The target is a U-box domain-containing protein from Streblomastix strix, and the chain modelled here may be only one domain of it. U-box domains are best known from ubiquitin ligases, where they help recruit the enzyme that carries ubiquitin.

Target sequence: MDPTREECERLQLLCGATHMIMVRPFKAPNGKYYDFINIQNYLGSKNSKAPDGSKLSMRDLKLDEDKQMEIQVFVMEHPNHPLIPKDYHEQMARLMK

The binder is a nanobody of 120 residues, numbered sequentially along the chain, so its positions may differ from those in antibody numbering schemes.

Starting nanobody sequence: QVQLQESGGGLVQAGGSLRLSCAASGSTSGIVLMDWDRQAPGKQRELVATIYNNGNTNYADSVKGRFTISRDNAKNTVYLQMNSLKPEDTAVYYCNALYIDSRDELHDYWGQGTQVTVSS

Here is the predicted structure of the unmutated complex.
């Protein structure tokens, strides 16, 4: 049985920009999480601020390895979860090279 | 190991134009974005313009419509075209590259800076 969106939000598994499960979870100083590629694309558009309206620089982000492992475990336990990006496994394969 | 070299600074009258260049060398494949920052005497360094690896750009409000950041991938060079210059634009301009390594750690590399002086 797959967790709900609300449960995924409570567990902080979702990107603050796309609201999908993250591949590379980076943590901002205010505690919000973003997937690296997606926050890079978000900030590179006409958006000069983070999705929550806060100032954010890519430089302020730090990979959260514990969260990354937690997400990897979650995906193994729920491989068909609708919030998993369609290219999740392709992205993971590139990271493991 | 990214090395950045700025050029193109100088003295220009208000209303004039100047083009800065930042040549990147070394292991450039990990560069995520490149910035131009500036620092006037007695002031904090401020972000002027960003160009992301995908070509998207962003600008400080104080320079929008006057400055344009661009990139020549063949030369690994980023440019800042500065038009309608004002005395307030007087500063040392720094090129910066944000680099992501194989462990997903972010590193900043800075150039040495180039002086821009705008006289009234």
């Amino acid at each position: 049985m797959d967790p709900t969106r609300e449960e995924c939000e409570r567990l902080q598994l979702l990107c603050g920009a796309t609201h999908m499960i993250m591949v590379r979870p980076f943590k901002a100083p205010n505690g919000k999480y973003y997937d690296f590629i997606n926050i890079q694309n978000y900030l590179g558009s006409k958006n000069s601020k983070a999705p929550d309206g806060s100032k954010l620089s890519m430089r302020d982000l730090k990979l959260d390895e514990d969260k990354q492992m937690e997400i990897q475990v979650f995906v193994m336990e729920h491989p068909n979860h609708p919030l998993i990006p369609k290219d999740y496994h392709e992205q993971m394969a590139r990271l493991m090279k | 190991q990214v090395q950045l070299q700025e050029s193109g600074g100088g003295l220009v009258q208000a209303g004039g134009s100047l083009r800065l260049s930042c040549a990147a060398s070394g292991s450039t494949s990990g560069i995520v974005l490149m910035d131009w920052d500036r620092q006037a005497p007695g002031k904090q360094r401020e972000l002027v313009a960003t160009i992301y690896n995908n070509g998207n750009t962003n600008y400080a409000d104080s320079v929008k419509g006057r400055f344009t950041i661009s990139r020549d991938n063949a030369k690994n060079t980023v440019y800042l075209q500065m038009n309608s210059l004002k005395p307030e634009d007087t500063a040392v301009y720094y090129c910066n590259a944000l680099y992501i390594d194989s462990r997903d750690e972010l590193h900043d590399y800075w150039g040495q800076g180039t002086q821009v002086t705008v006289s009234s």

The site on the target is mixed in character. F26, F36, L43, M58, L61 and L63 offer greasy surface, Q40, N41, G44 and S45 offer polar groups or exposed backbone, and R24, K46 and R59 bring positive charge. The starting nanobody meets it with all three of its loops. In CDR1, V32 and L33 rest on F36, Q40 and M58, while D35 pairs with R59. In CDR2, Y52 covers Q40, L43 and G44, and three asparagines, N54, N56 and N58, form hydrogen bonds nearby. In CDR3, L98, I100 and L106 supply hydrophobic contacts, D104 pairs with R24, and D108 pairs with R59.

Both the structures and the binding effects described here are computed, not measured, and may be mistaken. Each trial is compared with the baseline, the best design so far.

## Trial 1: Y to I at position 52

This change, in CDR2, is predicted to weaken binding. In the baseline, Y52 lies against the target's Q40, L43 and G44. The model cannot settle on a placement for I52, so there are no new contacts to compare. Isoleucine is greasy but has no aromatic ring, and the loss of that broad, flat surface may be what costs the design. The baseline keeps Y52.

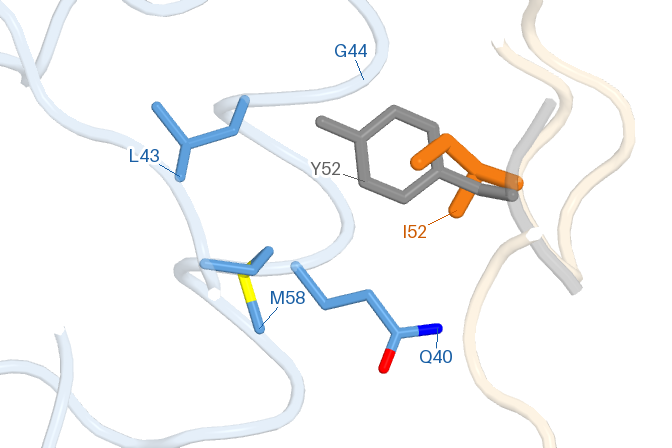
Close-up of Y52I, with the old side chain in gray, the new one in orange and the target's Q40, L43, G44 and M58 in blue. Dashes in these pictures mark polar contacts in a single prediction; only those that persist from model to model count as bonds in the text.

## Trial 2: Y to W at position 52

The same position now receives a larger aromatic residue, and the change is predicted to be beneficial. W52 keeps the tyrosine's contacts with Q40, L43 and G44 and adds the target's M58. Some contacts elsewhere disappear: V32 and L106 no longer touch F36, and L33 no longer touches M58. A likely reason for the gain is tryptophan's larger aromatic surface, which covers more of the target from one position. W52 joins the baseline.

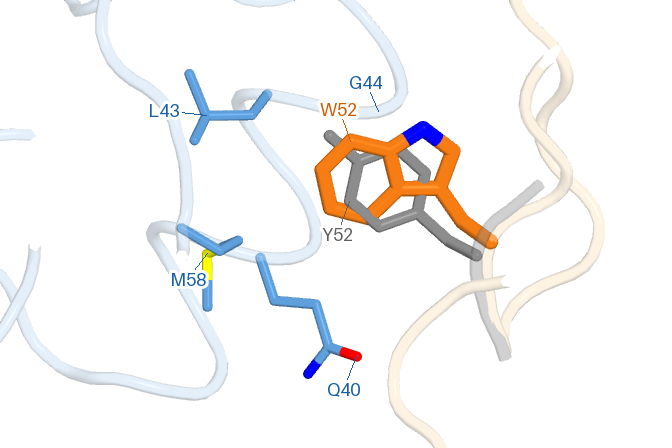
Close-up of Y52W beside the target's Q40, L43, G44 and M58.

## Trial 3: N to R at position 56 and D to G at position 104

Together, these changes in CDR2 and CDR3 are expected to enhance affinity. N56 rested against the target's G44, whereas R56 uses its side chain to hydrogen-bond to the backbone of Q40 and L43. At position 104, the aspartate's salt bridge with R24 and its packing against F26 and L63 give way to glycine's minimal contact with those residues. Around them, L33 and D35 now reach S45, while L98 loses M58. Arginine's long, polar side chain plausibly helps by reaching exposed backbone, but the pair was tested together, so neither change can be given the credit. Both enter the baseline.

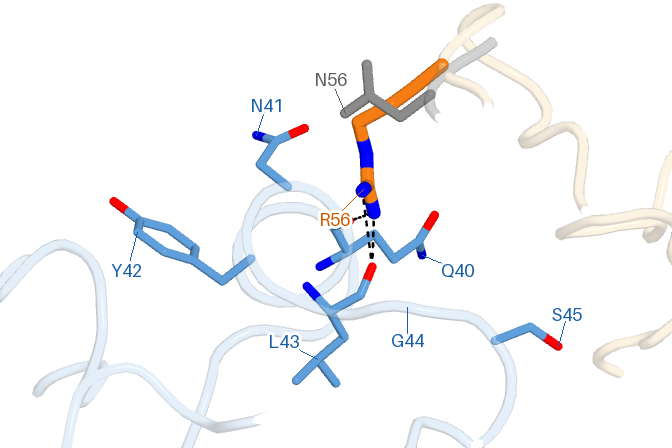
Close-up of N56R beside the target's Q40, N41, Y42, L43, G44 and S45.

## Trial 4: T to F at position 50 and G to F at position 104

This pair is predicted to be strongly deleterious. In the baseline, T50 in CDR2 sits against the target's S45, and G104 in CDR3 makes only slight contact with R24, F26 and L63. Neither phenylalanine is placed with confidence. Both changes swap a small residue for a bulky one, so crowding is a possible cause, but the contacts cannot confirm it or show which change matters more. The baseline stands.

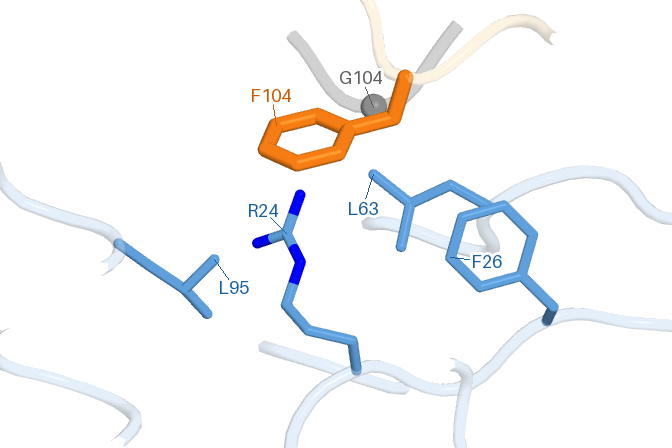
Close-up of G104F beside the target's R24, F26, L63 and L95.

## Trial 5: L to S at position 33 and R to Q at position 56

Here CDR1 loses a hydrophobic side chain and CDR2 loses a charged one, and the combination is predicted to be severely damaging. L33 had packed against the target's S45, and R56 had hydrogen-bonded to the backbone of Q40 and L43. The modelled positions of S33 and Q56 are both uncertain. Each replacement is shorter than the residue it replaces, so lost reach may contribute, though the two effects cannot be separated. Neither change is carried forward.

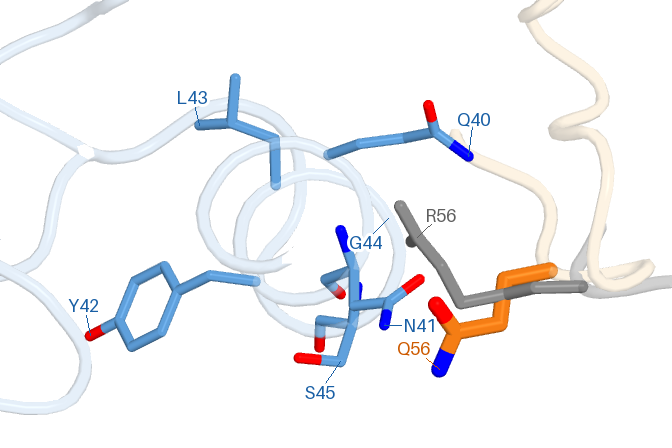
Close-up of R56Q beside the target's Q40, N41, Y42, L43, G44 and S45.

## Trial 6: R to V at position 56

Made alone, this change is predicted to be highly damaging. R56's hydrogen bonds to the backbone of Q40 and L43 vanish, and V56 merely rests against the target's G44. L33 and D35 also lose S45, while V32 exchanges F36 for Q40 and M58. The likeliest reason is that valine's side chain, being short and nonpolar, cannot replace the arginine's hydrogen bonds. R56 stays in the baseline.

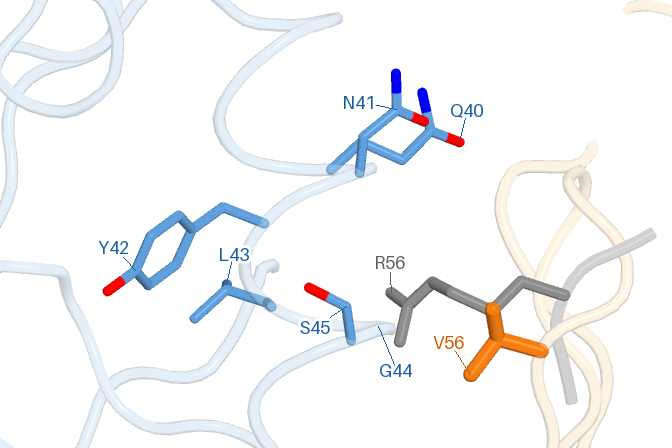
Close-up of R56V beside the target's Q40, N41, Y42, L43, G44 and S45.

## Trial 7: V to E at position 32

This CDR1 change is expected to reduce affinity sharply. V32 packs against the target's F36, a hydrophobic aromatic residue. The model gives no dependable position for E32, so its own contacts are unknown. A negative charge is a poor match for a greasy neighbor, which probably accounts for at least part of the loss. The baseline retains V32.

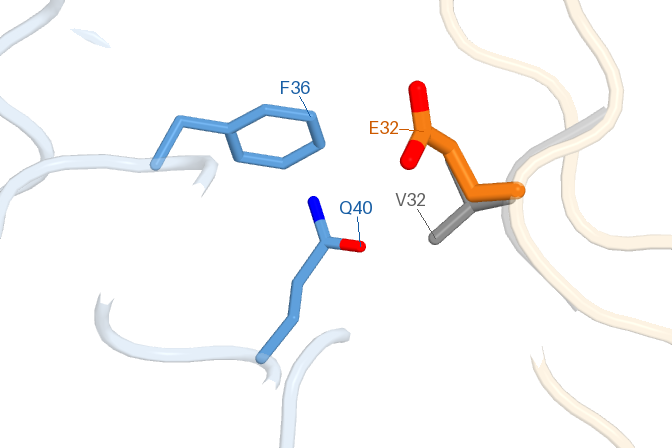
Close-up of V32E beside the target's F36 and Q40, with the variant laid onto the earlier design's pose.

## Trial 8: W to H at position 52

The change is predicted to be very harmful. W52 covers Q40, L43, G44 and M58, but H52 keeps only G44. L98 picks up M58, while D35 loses its salt bridge with the target's K46. Histidine has a ring too, but a smaller and more polar one, which may be why it fails to cover the same surface. W52 remains.

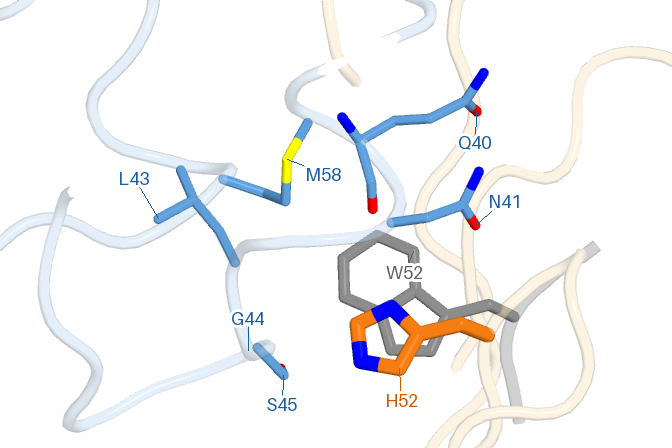
Close-up of W52H beside the target's Q40, N41, L43, G44, S45 and M58.

## Trial 9: L to F at position 106

In CDR3, this change is predicted to strengthen binding by a large margin. L106 touches only the target's F36, whereas F106 packs against F26, F36, M58, R59 and L61. R56 also gains N41, N96 gains a hydrogen bond to K46, and L98 gains M58, while D35 gives up its salt bridge with R59. Phenylalanine's larger aromatic side chain suits this largely hydrophobic patch, a plausible source of the gain. F106 becomes part of the baseline.

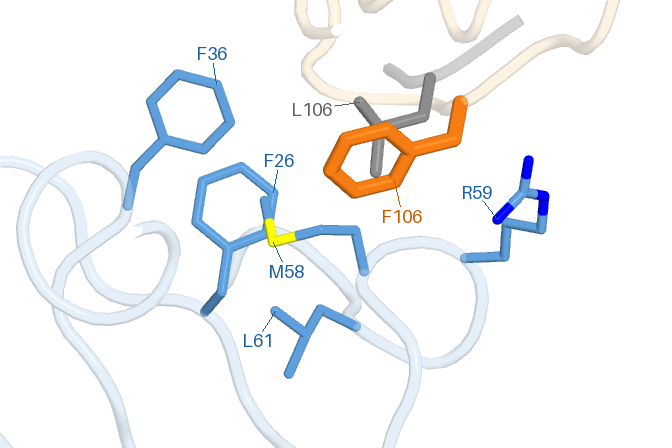
Close-up of L106F beside the target's F26, F36, M58, R59 and L61.

## Trial 10: L to F at position 33

This CDR1 change is predicted to be neutral. Both L33 and F33 pack against the target's S45. Nearby, L47 gains contact with K46, and T50 gains a hydrogen bond to S45, yet neither moves the overall prediction. The extra size probably adds little because the residue's own contact is unchanged. With no clear gain, the baseline keeps L33.

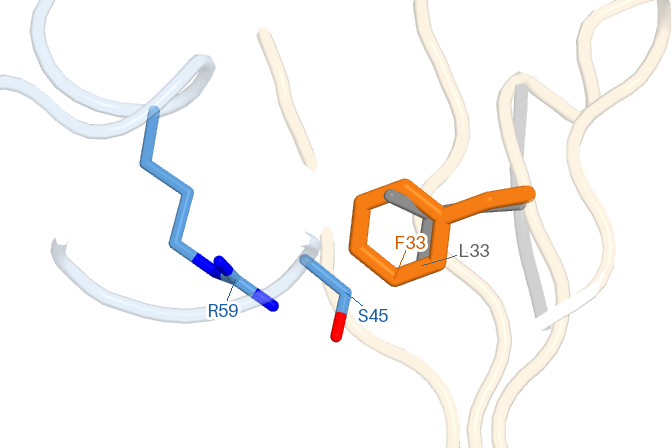
Close-up of L33F beside the target's S45 and R59.

## Trial 11: I to V at position 100 and F to M at position 106

These two CDR3 changes are, as a pair, predicted to be harmful. V100 keeps the isoleucine's contacts with the target's F26 and F36. M106 retains F26, F36, M58 and R59 but loses L61. D35 regains its salt bridge with R59, and E105 gains contact with K62, without rescuing the design. Losing the aromatic ring at 106 and some bulk at 100 could both contribute, and the trial does not separate them. The baseline is unchanged.

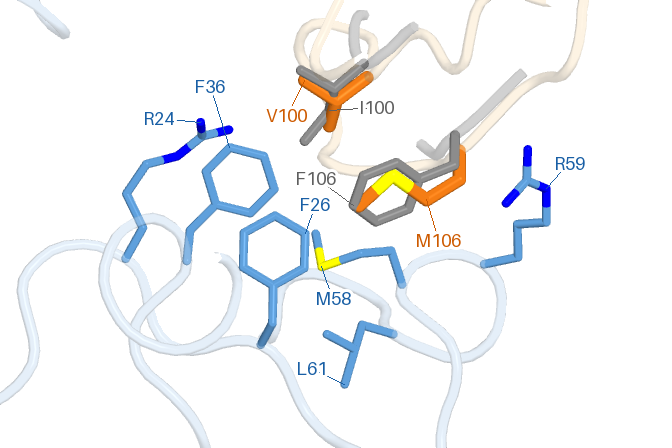
Close-up of F106M and I100V beside the target's R24, F26, F36, M58, R59 and L61.

## Trial 12: G to D at position 104

This change restores the starting residue, now in the improved background, and is predicted to be strongly deleterious. D104 recovers its salt bridge with the target's R24 and its packing against F26 and L63, where G104 makes only faint contact. Elsewhere, N96 loses its hydrogen bond to K46. On contacts alone, the aspartate looks like the better choice, so they do not explain the result. G104 stays.

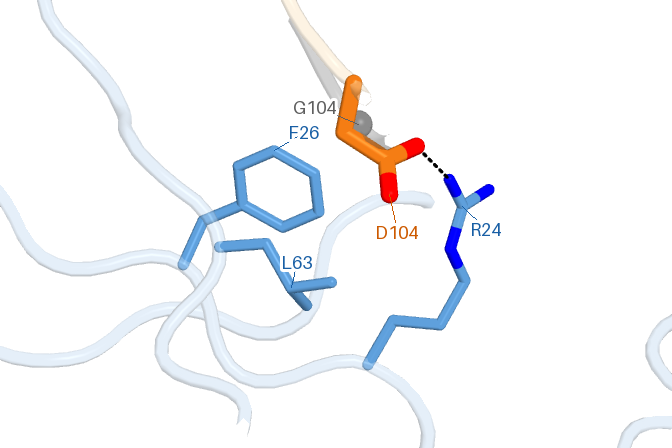
Close-up of G104D beside the target's R24, F26 and L63.

## Trial 13: G to R at position 104 and D to S at position 108

The pair is predicted to be extremely damaging. G104 contributes little direct contact, while D108 packs against the target's R59 and forms a salt bridge with it. Neither replacement has a reliable modelled position. Serine carries no charge to pair with R59, and an arginine at 104 would bring positive charge near the target's R24. Either could hurt, but their shares are unknown. The baseline keeps G104 and D108.

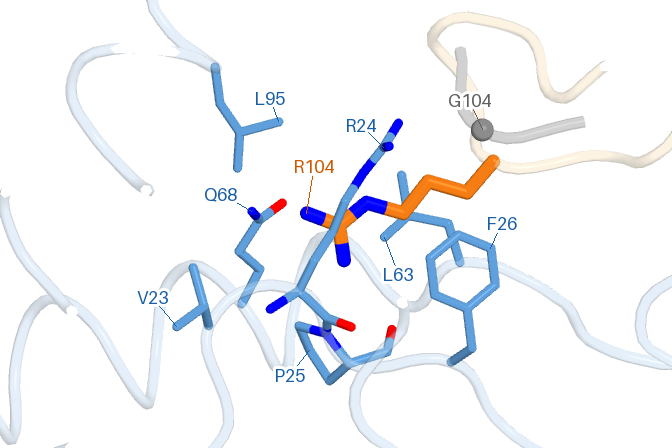
Close-up of G104R beside the target's V23, R24, P25, F26, L63, Q68 and L95, with the variant laid onto the earlier design's pose.

## Trial 14: N to S at position 54

This CDR2 change is expected to reduce affinity greatly. N54 hydrogen-bonds to the target's N41, but S54 holds no lasting contact with the target. The effects spread, as L33, D35 and T50 all lose S45. Serine's shorter side chain may simply fail to reach N41. N54 is retained.

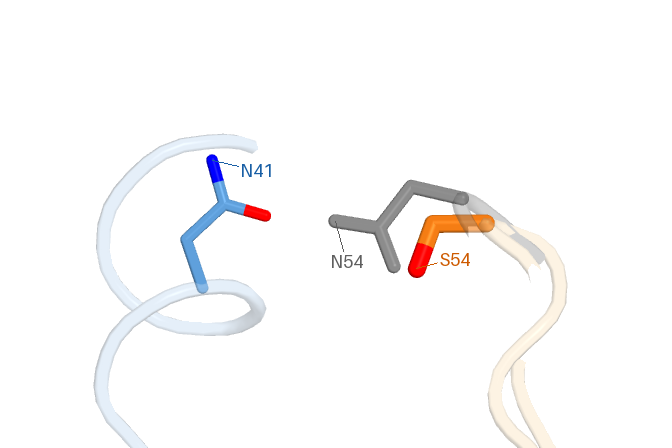
Close-up of N54S beside the target's N41.

## Trial 15: D to Q at position 108

Tested alone, this CDR3 change is predicted to be severely harmful. D108 packs against R59 and forms a salt bridge with it, while Q108 has no trustworthy placement. Glutamine is polar but uncharged, so it cannot replace that salt bridge, a likely reason for the loss. D108 stays in the baseline.

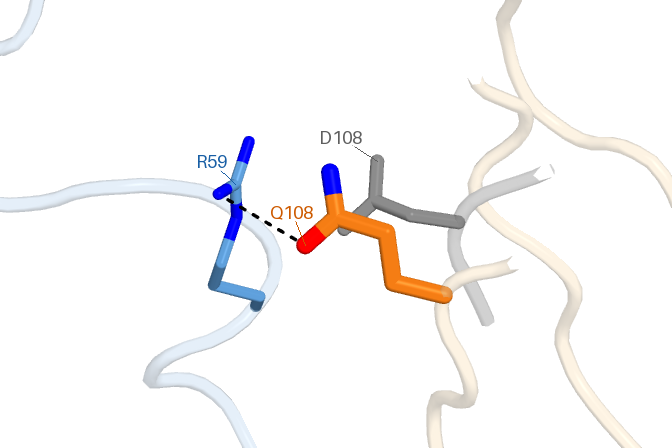
Close-up of D108Q beside the target's R59.

## Trial 16: D to E at position 35 and G to W at position 104

Together, these changes are predicted to be tolerated, with no clear shift either way. E35 keeps the salt bridge with K46 and adds one with R59, while W104 packs against R24, F26, F36, L63 and L95. Against that, L33 loses S45, and N54 and N96 lose their hydrogen bonds to N41 and K46. Gains and losses may offset each other, but the separate effects remain hidden. The baseline is kept.

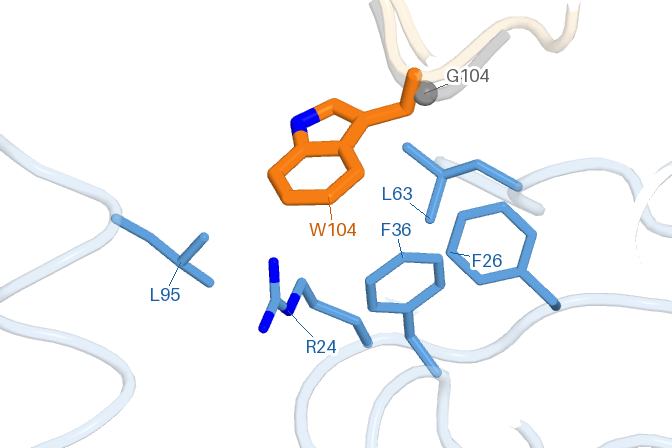
Close-up of G104W beside the target's R24, F26, F36, L63 and L95.

## The best design

The best design is the baseline set in trial 9. It carries four changes from the start: Y to W at position 52, N to R at 56, D to G at 104 and L to F at 106. It is predicted to bind far better than the starting nanobody.

Best nanobody sequence: QVQLQESGGGLVQAGGSLRLSCAASGSTSGIVLMDWDRQAPGKQRELVATIWNNGRTNYADSVKGRFTISRDNAKNTVYLQMNSLKPEDTAVYYCNALYIDSRGEFHDYWGQGTQVTVSS

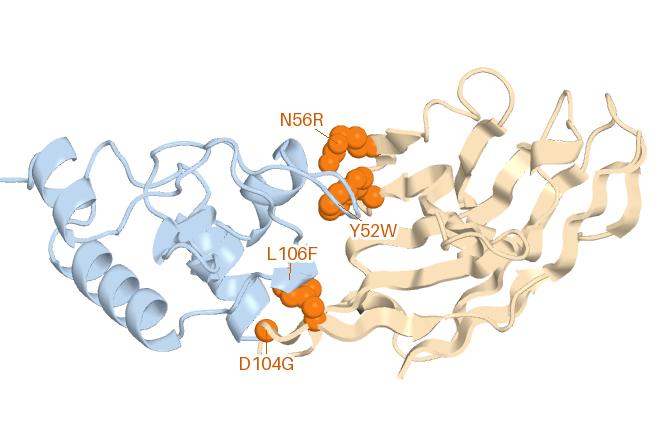
The whole final complex, with the target in pale blue, the binder in pale orange and the side chains that differ from the start shown as orange spheres.

## What this target wants from a binder

The predictions favor broad aromatic side chains at two positions. At 52, tryptophan does better than tyrosine, while isoleucine and histidine fall short, so both size and aromatic character seem to matter over Q40, L43, G44 and M58. At 106, phenylalanine beats leucine over F26, F36, M58, R59 and L61. Methionine looks weaker there, though it was tried only alongside a change at 100.

Polar and charged groups matter around that core. Position 56 favors a long side chain that can hydrogen-bond to the target's backbone: arginine suits it, and valine alone is very costly. N54 is worth keeping for its link to N41, although trial 16 held even without that bond. An acid at 108 suits R59, and losing it is costly. An acid at 35 can pair with K46 or R59, and glutamate is tolerated there alongside W104.

Position 104 needs the most caution. Glycine is favored over aspartate in the improved design despite making fewer contacts, and the reason is unclear. Tryptophan was tolerated in one pair, while phenylalanine and arginine appeared only in damaging pairs.

In CDR1, position 32 should avoid the negative charge of glutamate near F36, while position 33 accepts leucine or phenylalanine equally well. Overall, the predictions favor wide aromatic cover over the greasy surface, acids facing K46 and R59, and a long polar reach to the backbone near L43. They also warn that adding contacts does not always improve the design.